Engineer: The target is the bacterial sulfurtransferase TusA: MKQLELDARRLLCPLPVIKTQNKVAELSSGDLLKVICTDPGALSDIPAWARIHGHQIVESVEEGDEITITVRVGA

The starting antibody Fv, numbered sequentially along each chain, is: VH: QVQLVQSGAEVKKPGASVKVSCKASGYTFTQSVIHWVRQAPGQGLEWMGWILPILDLANFAQIFQGRVTLTRDTSISTAYMDLNRLKSDDTAVYYCARSEIDEHSPSYFAMDVWGAGTTVTVSS VL: DIQMTQSPSSLSASVGDRVTITCQASQDKEMILNWYQQQPGKAPKLLIYDASYLHTGVPSRFSGSGSGTDFTFTISSLQPEDIGTYYCQQYYHSRTFGGGTKLEIK

Backbone model:
Amino acid sequence: MKQLELDARRLLCPLPVIKTQNKVAELSSGDLLKVICTDPGALSDIPAWARIHGHQIVESVEEGDEITITVRVGA
Amino acid sequence: QVQLVQSGAEVKKPGASVKVSCKASGYTFTQSVIHWVRQAPGQGLEWMGWILPILDLANFAQIFQGRVTLTRDTSISTAYMDLNRLKSDDTAVYYCARSEIDEHSPSYFAMDVWGAGTTVTVSS
Amino acid sequence: DIQMTQSPSSLSASVGDRVTITCQASQDKEMILNWYQQQPGKAPKLLIYDASYLHTGVPSRFSGSGSGTDFTFTISSLQPEDIGTYYCQQYYHSRTFGGGTKLEIK
Repeated sequence: MKQLELDARRLLCPLPVIKTQNKVAELSSGDLLKVICTDPGALSDIPAWARIHGHQIVESVEEGDEITITVRVGA
Repeated sequence: QVQLVQSGAEVKKPGASVKVSCKASGYTFTQSVIHWVRQAPGQGLEWMGWILPILDLANFAQIFQGRVTLTRDTSISTAYMDLNRLKSDDTAVYYCARSEIDEHSPSYFAMDVWGAGTTVTVSS
Repeated sequence: DIQMTQSPSSLSASVGDRVTITCQASQDKEMILNWYQQQPGKAPKLLIYDASYLHTGVPSRFSGSGSGTDFTFTISSLQPEDIGTYYCQQYYHSRTFGGGTKLEIK
């Protein structure tokens, strides 16, 4: 079970969710991906994408201007 | 050369639904976001939501949640907006507009191409 | 939710005049702000993106400036074809438009 990070800071939506999809395609079921964002639209886009594409949102953390969304790769 | 061509005007009764189409040409449809924006007579522009065709992902303005469905068919480069439970105050021109998703395009967060609009009239 | 307050709601000016329109955000969220023109009976078109950059093919008499919560759109010398309604649009979560500024020629 891998745990990786994706730096999506300073990218405007929908780019963070597109890059998240591309990175998840390289991963296996059960792997964790932390996506680091600064566009708050990612709090809408990434969870909606995860629901449609069969992934889990494990955690969302907002600290200052940074947003970290942790995705568990689905089957 | 880049164009968005919308379906024709619609007249509907309250309580009905409408489906407006937006066909893209002159660029790669899946490399864009399609926004939907409406304008009631004499009023300003109101953003309704967007669809990201490559992921079949849509987001909506809060006031449209539950009434609007945004879809697409990538095989014919077409986006669709469905609005249900129509009311008289849904009478408006409905526009589709494109934003690029290429991060090397300096305007990828702007609506750089617009359709001509589709008039939807809701009357009893 | 960010409200965009656009001022004035309408204005009347002569050909050759300098025209200034403002847009104010209710919060500073480091948003991207765009300006659109809608001529009578037509779809909107993009003039300025990210506060100050002219879209391709837009005449140089149009300009924009500002950051944070305060943004300004200027037409340096008004032309007859500039009649229409001008909208600011913020790109923060929900892509909200300002209320518009109707520009008329005296």

Analyst: All structures and binding outcomes here come from computational prediction, and none is measured in an assay.

Engineer: What happens with VH N to S at position 59, plus VL Y to F at positions 91 and 92?

Analyst: Predicted affinity is about the same, so the starting design remains the current lead. The shorter VH S59 loses a hydrogen bond to target D45. Without its hydroxyl, VL F91 loses one to the target's C13 backbone. Both VL rings still rest against target L12 and P40, which suggests these two bonds matter little here.

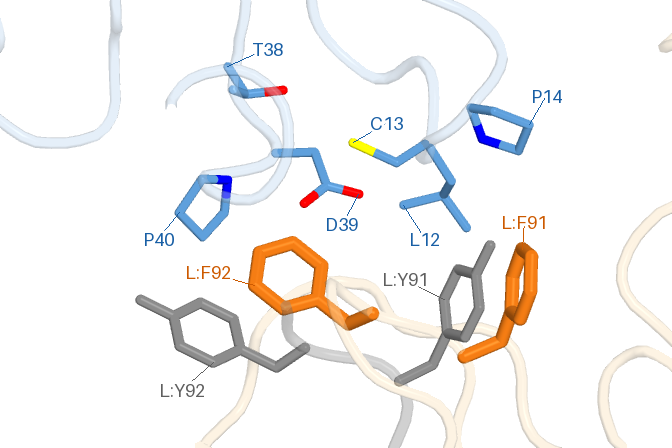
VL Y to F at positions 91 and 92 near target L12, C13 and P40, with old side chains gray, new ones orange and target residues blue. These views use one predicted model apiece and draw its polar contacts as dashes; some don't hold up in repeat predictions, and the text doesn't count them.

Engineer: How about VH L to F at position 52, E to Q at 103 and F to K at 109, with VL I to V at 32?

Analyst: Computed binding goes down sharply. The variant has no reliable placement, so only the old contacts are known. VH L52 lies against target P14 and I18, VH E103 forms a salt bridge with target K19, and VH F109 and VL I32 cover target L12. Several hydrophobic contacts and a charge pair are altered together, so the cause stays open.

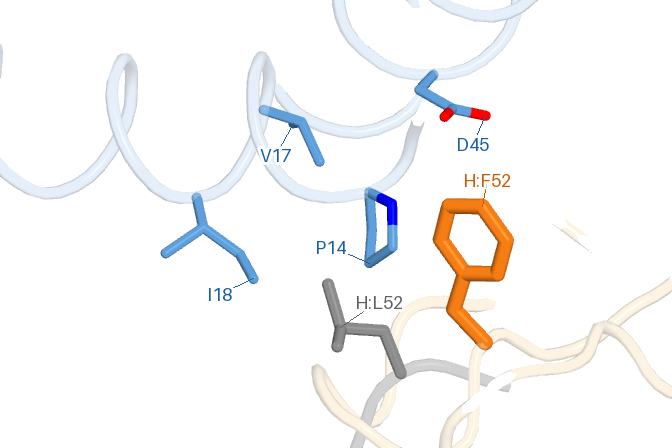
VH L to F at position 52, with target P14, V17 and I18.

Engineer: And VH L to Y at position 55, D to N at 56 and L to W at 57, with VL Y to F at 91?

Analyst: That is a large predicted loss. In CDR-H2, VH L55 sits against target V17 and Q21, with a backbone hydrogen bond to target H53, whereas Y55 only skims the surface. VH W57 keeps target V17 and W49 and reaches Q21, but gives up D45 and A48. Two big rings may fit poorly against these helices.

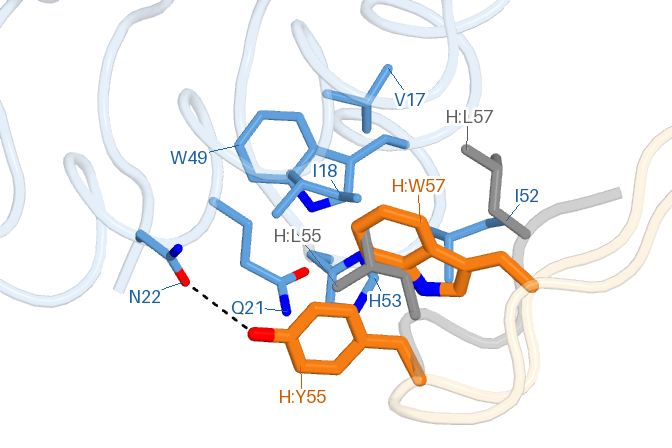
VH L to Y at position 55 and L to W at 57, with target V17, Q21 and W49.

Engineer: What about VH Q to S at position 31, Y to T at 108 and F to G at 109?

Analyst: Computed binding holds roughly steady, and the edits are not kept. VH position 31 has no lasting contact either way. In CDR-H3, T108 only brushes target L15 and G109 leaves target L12, while VH I101 picks up L15. Both rings appear dispensable, perhaps because a neighbor compensates.

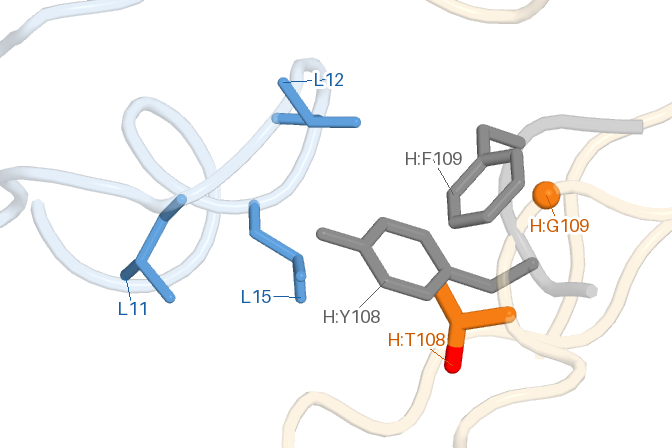
VH Y to T at position 108 and F to G at 109, with target L12 and L15.

Engineer: Suppose we take VH L to E at position 57 and Y to Q at 108, with VL Y to F at 91?

Analyst: This is expected to reduce affinity greatly, and no dependable complex emerges. VH L57 normally nestles among target V17, D45, A48 and W49. Glutamate would put a negative charge in a mostly hydrophobic site beside an aspartate. That is a plausible cause, though the edit is not tested alone.

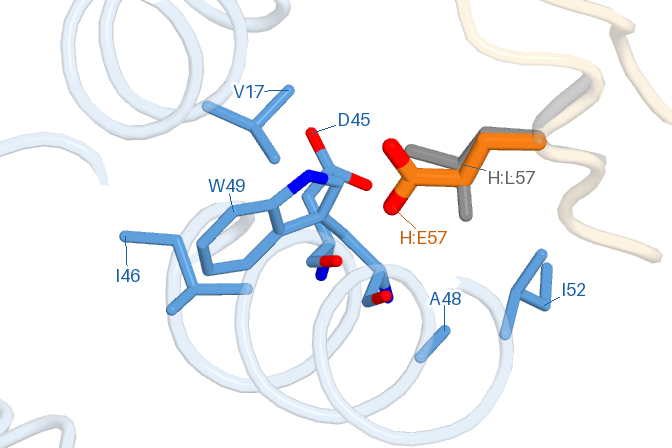
VH L to E at position 57, overlaid on the earlier design's pose, with target V17, D45, A48 and W49.

Engineer: What follows from VH P to D at position 106 and Y to V at 108, with VL E to I at 30?

Analyst: Predicted affinity is higher, and this design becomes the current lead. VH P106 has no stable contact, but D106 meets target L11 and forms a salt bridge with target K19. VH E103 gives up that lysine and instead hydrogen-bonds to target N22. VH V108 touches both target L12 and L15, while VL position 30 stays clear. The rearranged CDR-H3 contacts probably account for the gain.

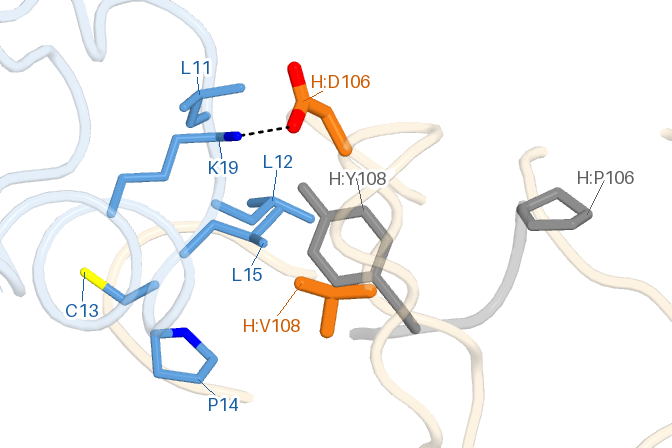
VH P to D at position 106 and Y to V at 108, with target L11, L12, L15 and K19.

Engineer: Then VH V to L at position 33 and L to V at 57, with VL Y to S at 91 and Y to R at 92?

Analyst: Computed binding goes up, so all four edits enter the current lead. VL R92 keeps the tyrosine's contact with target P40, adds L12, and hydrogen-bonds to the target's T38 backbone. Arginine suits this loop chemically, with a long stalk for packing and a tip that donates hydrogen bonds. VL I30 now reaches target R10, and VH L33 stays on target P14. VH V57 and VL S91 touch less than their predecessors, so the individual contributions are unclear.

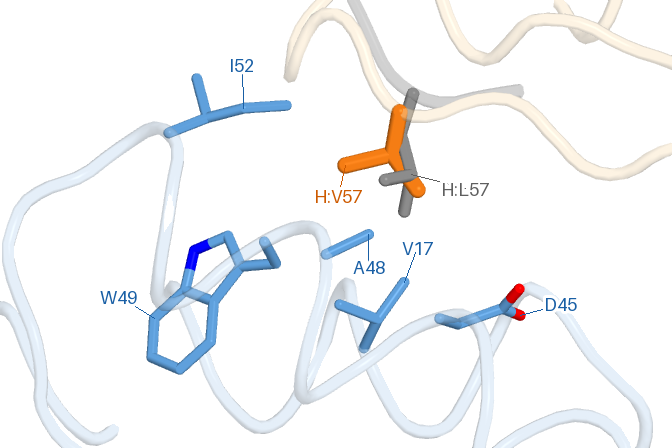
VH L to V at position 57, with target V17, D45, A48 and W49.

Engineer: How does the design fare with VH L to F at position 55 and N to P at 59, plus VL R to E at 92?

Analyst: Predicted affinity is much lower. VH F55 shifts toward target D45, A48, W49 and I52, losing the backbone bond to H53, and VH P59 meets target A48. VL E92 loses target T38 and P40, and the salt bridge between VL K29 and target D65 disappears. The antibody seems to sit differently, and an acid near target D39 may add repulsion.

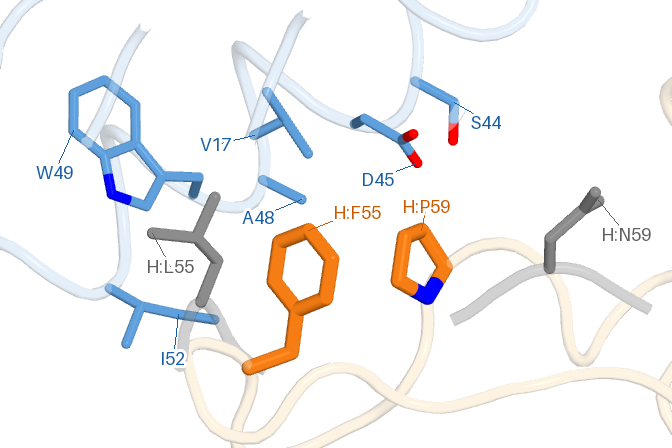
VH L to F at position 55 and N to P at 59, with the old binder overlaid on the new pose, near target D45, A48 and W49.

Engineer: What do VH Q to S at position 31, W to H at 50 and I to K at 54 give?

Analyst: They give a predicted gain, and the current lead takes all three. VH W50 lies against target P14 and D45, whereas H50 only grazes C13 and D45. VH K54 brushes target N22, and S31 stays clear. The unedited VH N59 now hydrogen-bonds to target S44, D45 and the G41 backbone. The smaller ring may let it settle there, although no design isolates that edit.

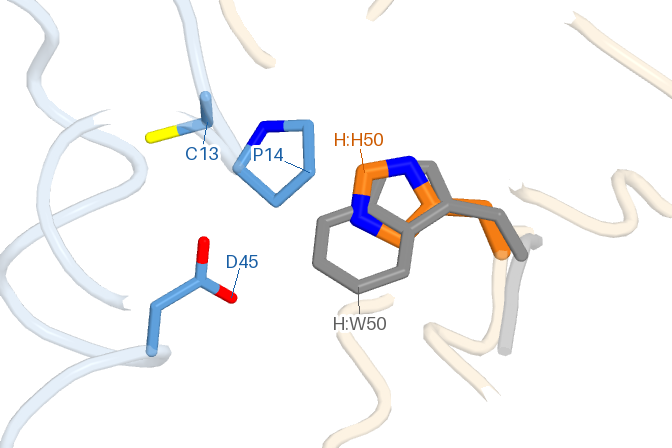
VH W to H at position 50, with target C13, P14 and D45.

Engineer: And VH I to R at position 101 and D to S at 106, with VL R to Y at 95?

Analyst: Computed binding drops steeply, and the placement is too uncertain to read new contacts. The edits replace the VH isoleucine against target P14 and I18, the VH aspartate paired with target K19, and the VL arginine bonded to the target's C13 backbone. Any of these could matter.

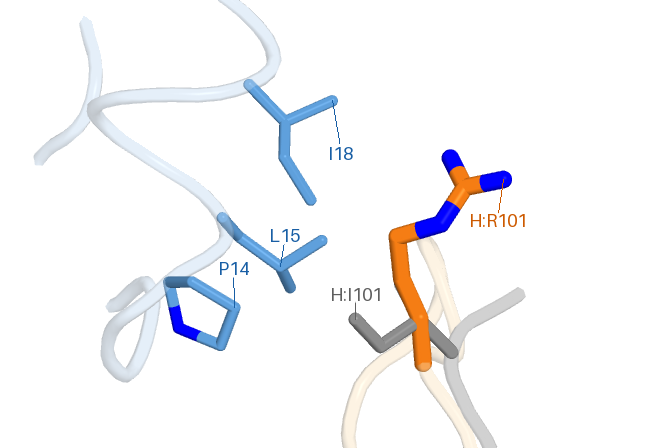
VH I to R at position 101, with target P14, L15 and I18.

Engineer: What about VH K to R at position 54 and D to P at 106, with VL S to Y at 91 and R to Y at 92?

Analyst: The predicted loss is large. VH R54 gains a hydrogen bond to target N22, and VL Y91 one to the target's C13 backbone. However, VH P106 leaves target L11 and K19, VL Y92 loses target T38, and VH N59 loses target G41 and S44. VH E103 pairs with K19 again, but the new bonds apparently fail to compensate.

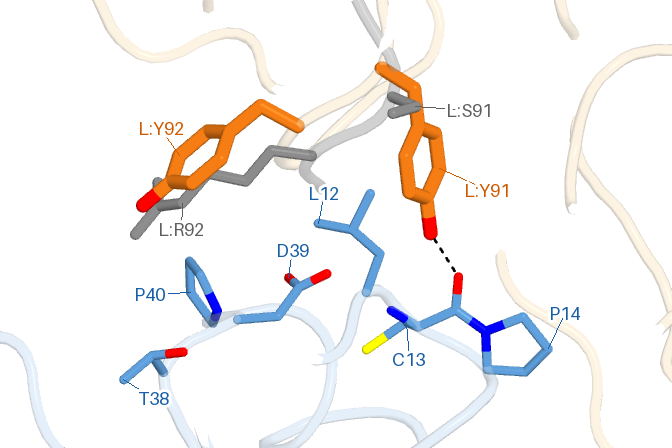
VL S to Y at position 91 and R to Y at 92, with target L12, C13, T38 and P40.

Engineer: Consider VH S to G at position 32, E to L at 100 and S to V at 107, with VL I to T at 32.

Analyst: Predicted affinity hardly moves, and the current lead stands. The three VH positions have little or no target contact. VL T32 loosens its hold on target L12, while VH V108 picks that leucine up. VL R92 also loses its bond to target T38, so that bond alone seems not to be essential.

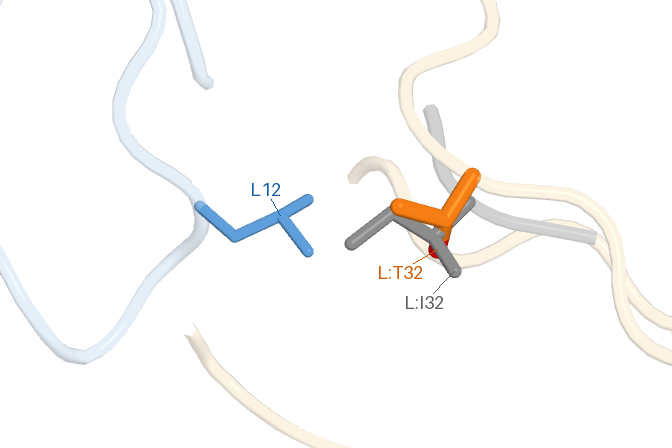
VL I to T at position 32, with target L12.

Engineer: What comes of VH L to F at position 33, D to N at 56 and E to G at 103, with VL I to S at 30?

Analyst: These are expected to reduce affinity severely, with no trustworthy arrangement to inspect. In the current lead, VH L33 touches target P14, VH E103 engages target I18 and N22, and VL I30 touches target R10. Phenylalanine might crowd P14, while glycine and serine strip away packing surface, but these are only inferences.

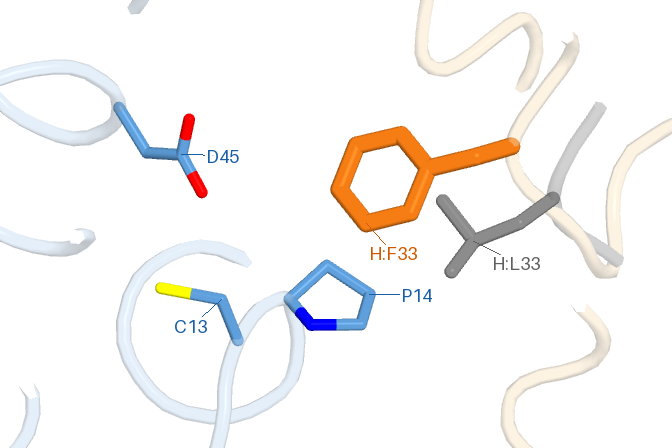
VH L to F at position 33, with target C13, P14 and D45.

Engineer: And VH H to W at position 50 and D to P at 106, with VL R to Y at 92?

Analyst: Computed binding goes far down. VH W50 regains target P14 and D45, but all the VH N59 hydrogen bonds vanish, which fits the idea that tryptophan gets in their way. VH P106 loses the salt bridge to target K19, and VL Y92 keeps target P40 without T38.

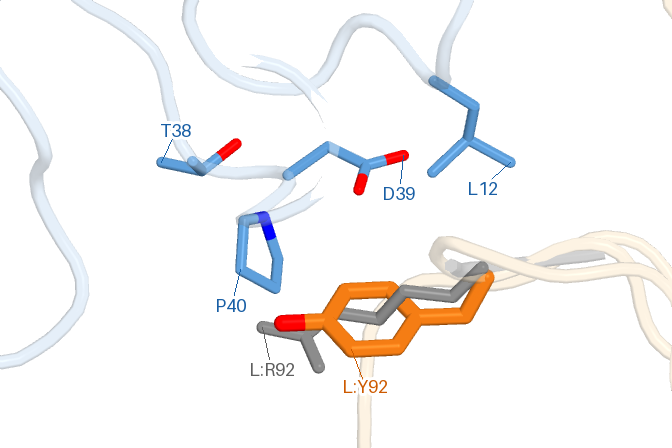
VL R to Y at position 92, with target T38, D39 and P40.

Engineer: How about VH L to P at position 52 and D to T at 56, with VL S to Y at 91?

Analyst: Predicted affinity falls a long way. VH P52 keeps target P14 but loses I18, and nearby VH L55 loses target Q21 and H53. VH T56 still only skims target I52, and VL Y91 adds contact with target L12. Proline's constrained backbone may distort CDR-H2.

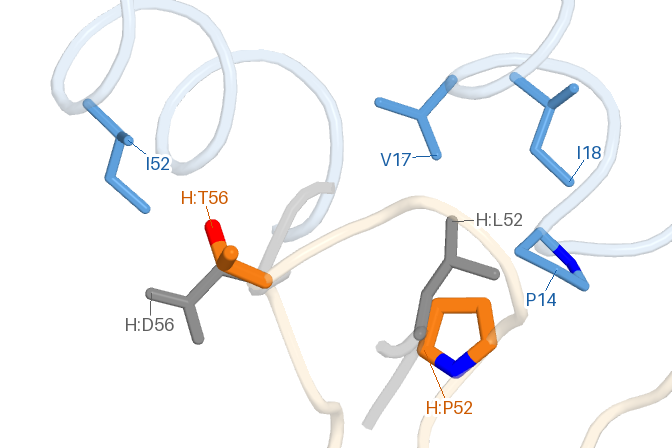
VH L to P at position 52 and D to T at 56, with target P14, I18 and I52.

Engineer: What about VL I to L at position 30, I to W at 32 and R to T at 92?

Analyst: Predicted affinity is lower. VL L30 and W32 keep their respective contacts with target R10 and L12. The short VL T92 loses both target T38 and P40, making it the likeliest cause, though a poor fit of the tryptophan cannot be excluded.

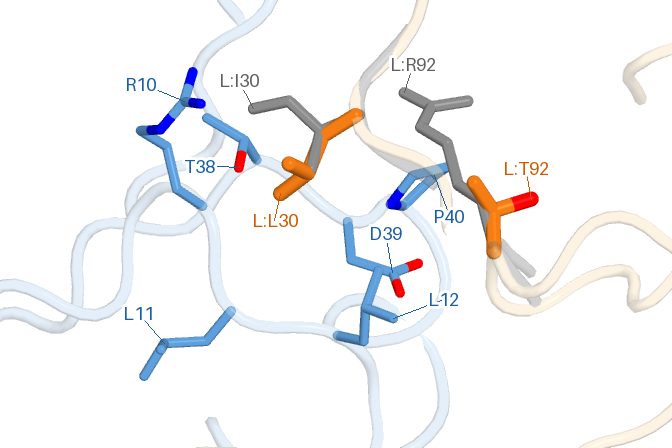
VL R to T at position 92 and I to L at 30, with target R10, T38 and P40.

Engineer: And VH K to R at position 54, with VL S to Y at 91 and R to Y at 92?

Analyst: Computed binding goes down. VH R54 and VL Y91 bond to target N22 and C13, while VL Y92 loses target T38 and VH N59 loses target G41 and S44. The earlier design with these same edits plus VH D to P at position 106 has a larger predicted loss. That difference points to VH D106 itself, probably through its contacts with target L11 and K19.

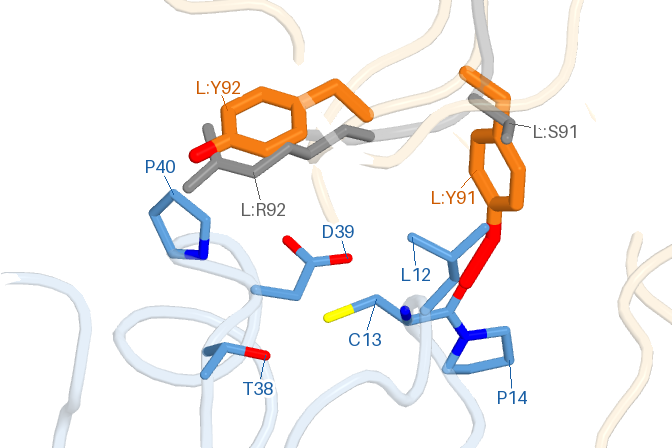
VL S to Y at position 91 and R to Y at 92, with target L12, C13, T38 and P40.

Engineer: What happens with VH L to F at position 52, L to Y at 55 and V to T at 108?

Analyst: They bring a heavy predicted loss. VH F52 keeps target I18 but loses P14. VH Y55 spreads over target I18, Q21, W49 and H53, yet lacks the backbone hydrogen bond. The more polar VH T108 leaves target P14 and L15. Every design with an aromatic at VH position 52 or 55 fares poorly, suggesting leucine fits better, though other edits always accompany them.

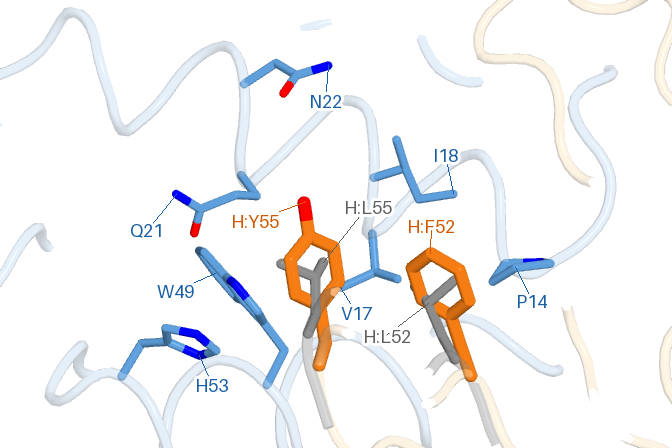
VH L to F at position 52 and L to Y at 55, with target P14, I18, Q21 and H53.

Engineer: Which design comes out best overall?

Analyst: The current lead, completed by the VH edits at positions 31, 50 and 54. Its predicted affinity is far higher than the starting design's, and its interface is modelled with confidence. Its sequence is: VH: QVQLVQSGAEVKKPGASVKVSCKASGYTFTSSLIHWVRQAPGQGLEWMGHILPKLDVANFAQIFQGRVTLTRDTSISTAYMDLNRLKSDDTAVYYCARSEIDEHSDSVFAMDVWGAGTTVTVSS VL: DIQMTQSPSSLSASVGDRVTITCQASQDKIMILNWYQQQPGKAPKLLIYDASYLHTGVPSRFSGSGSGTDFTFTISSLQPEDIGTYYCQQSRHSRTFGGGTKLEIK

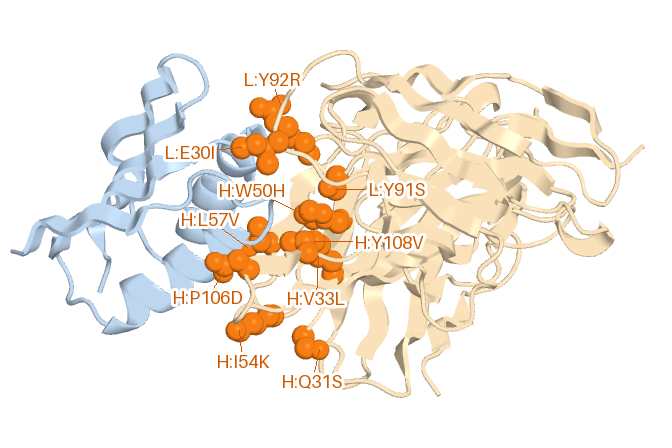
The whole final complex, with the target pale blue, the binder pale orange and side chains that differ from the start as orange spheres.

Engineer: So what does this target want from a binder?

Analyst: The predictions favor modest aliphatic side chains over the hydrophobic stretch from target L12 to I18, supplied by VH L33, L52, I101 and V108 and VL I32. VH L55 and V57 continue the interface toward target Q21, W49 and H53.

Around that patch, they favor well-placed polar groups. The best supported is an acid at VH position 106, facing target K19. VH N59 bonds to target G41, S44 and D45 when the smaller H50 sits beside it, and VH E103 meets target N22. On VL, R92 reaches target T38 and P40, R95 bonds to the target's C13 backbone, and K29 pairs with target D65.

The predictions disfavor designs with aromatics at VH positions 52 or 55, proline at 52, glutamate or tryptophan at 57, or a replacement for VL R92 or VH D106. Since the edits come in groups, most of these preferences remain inferences.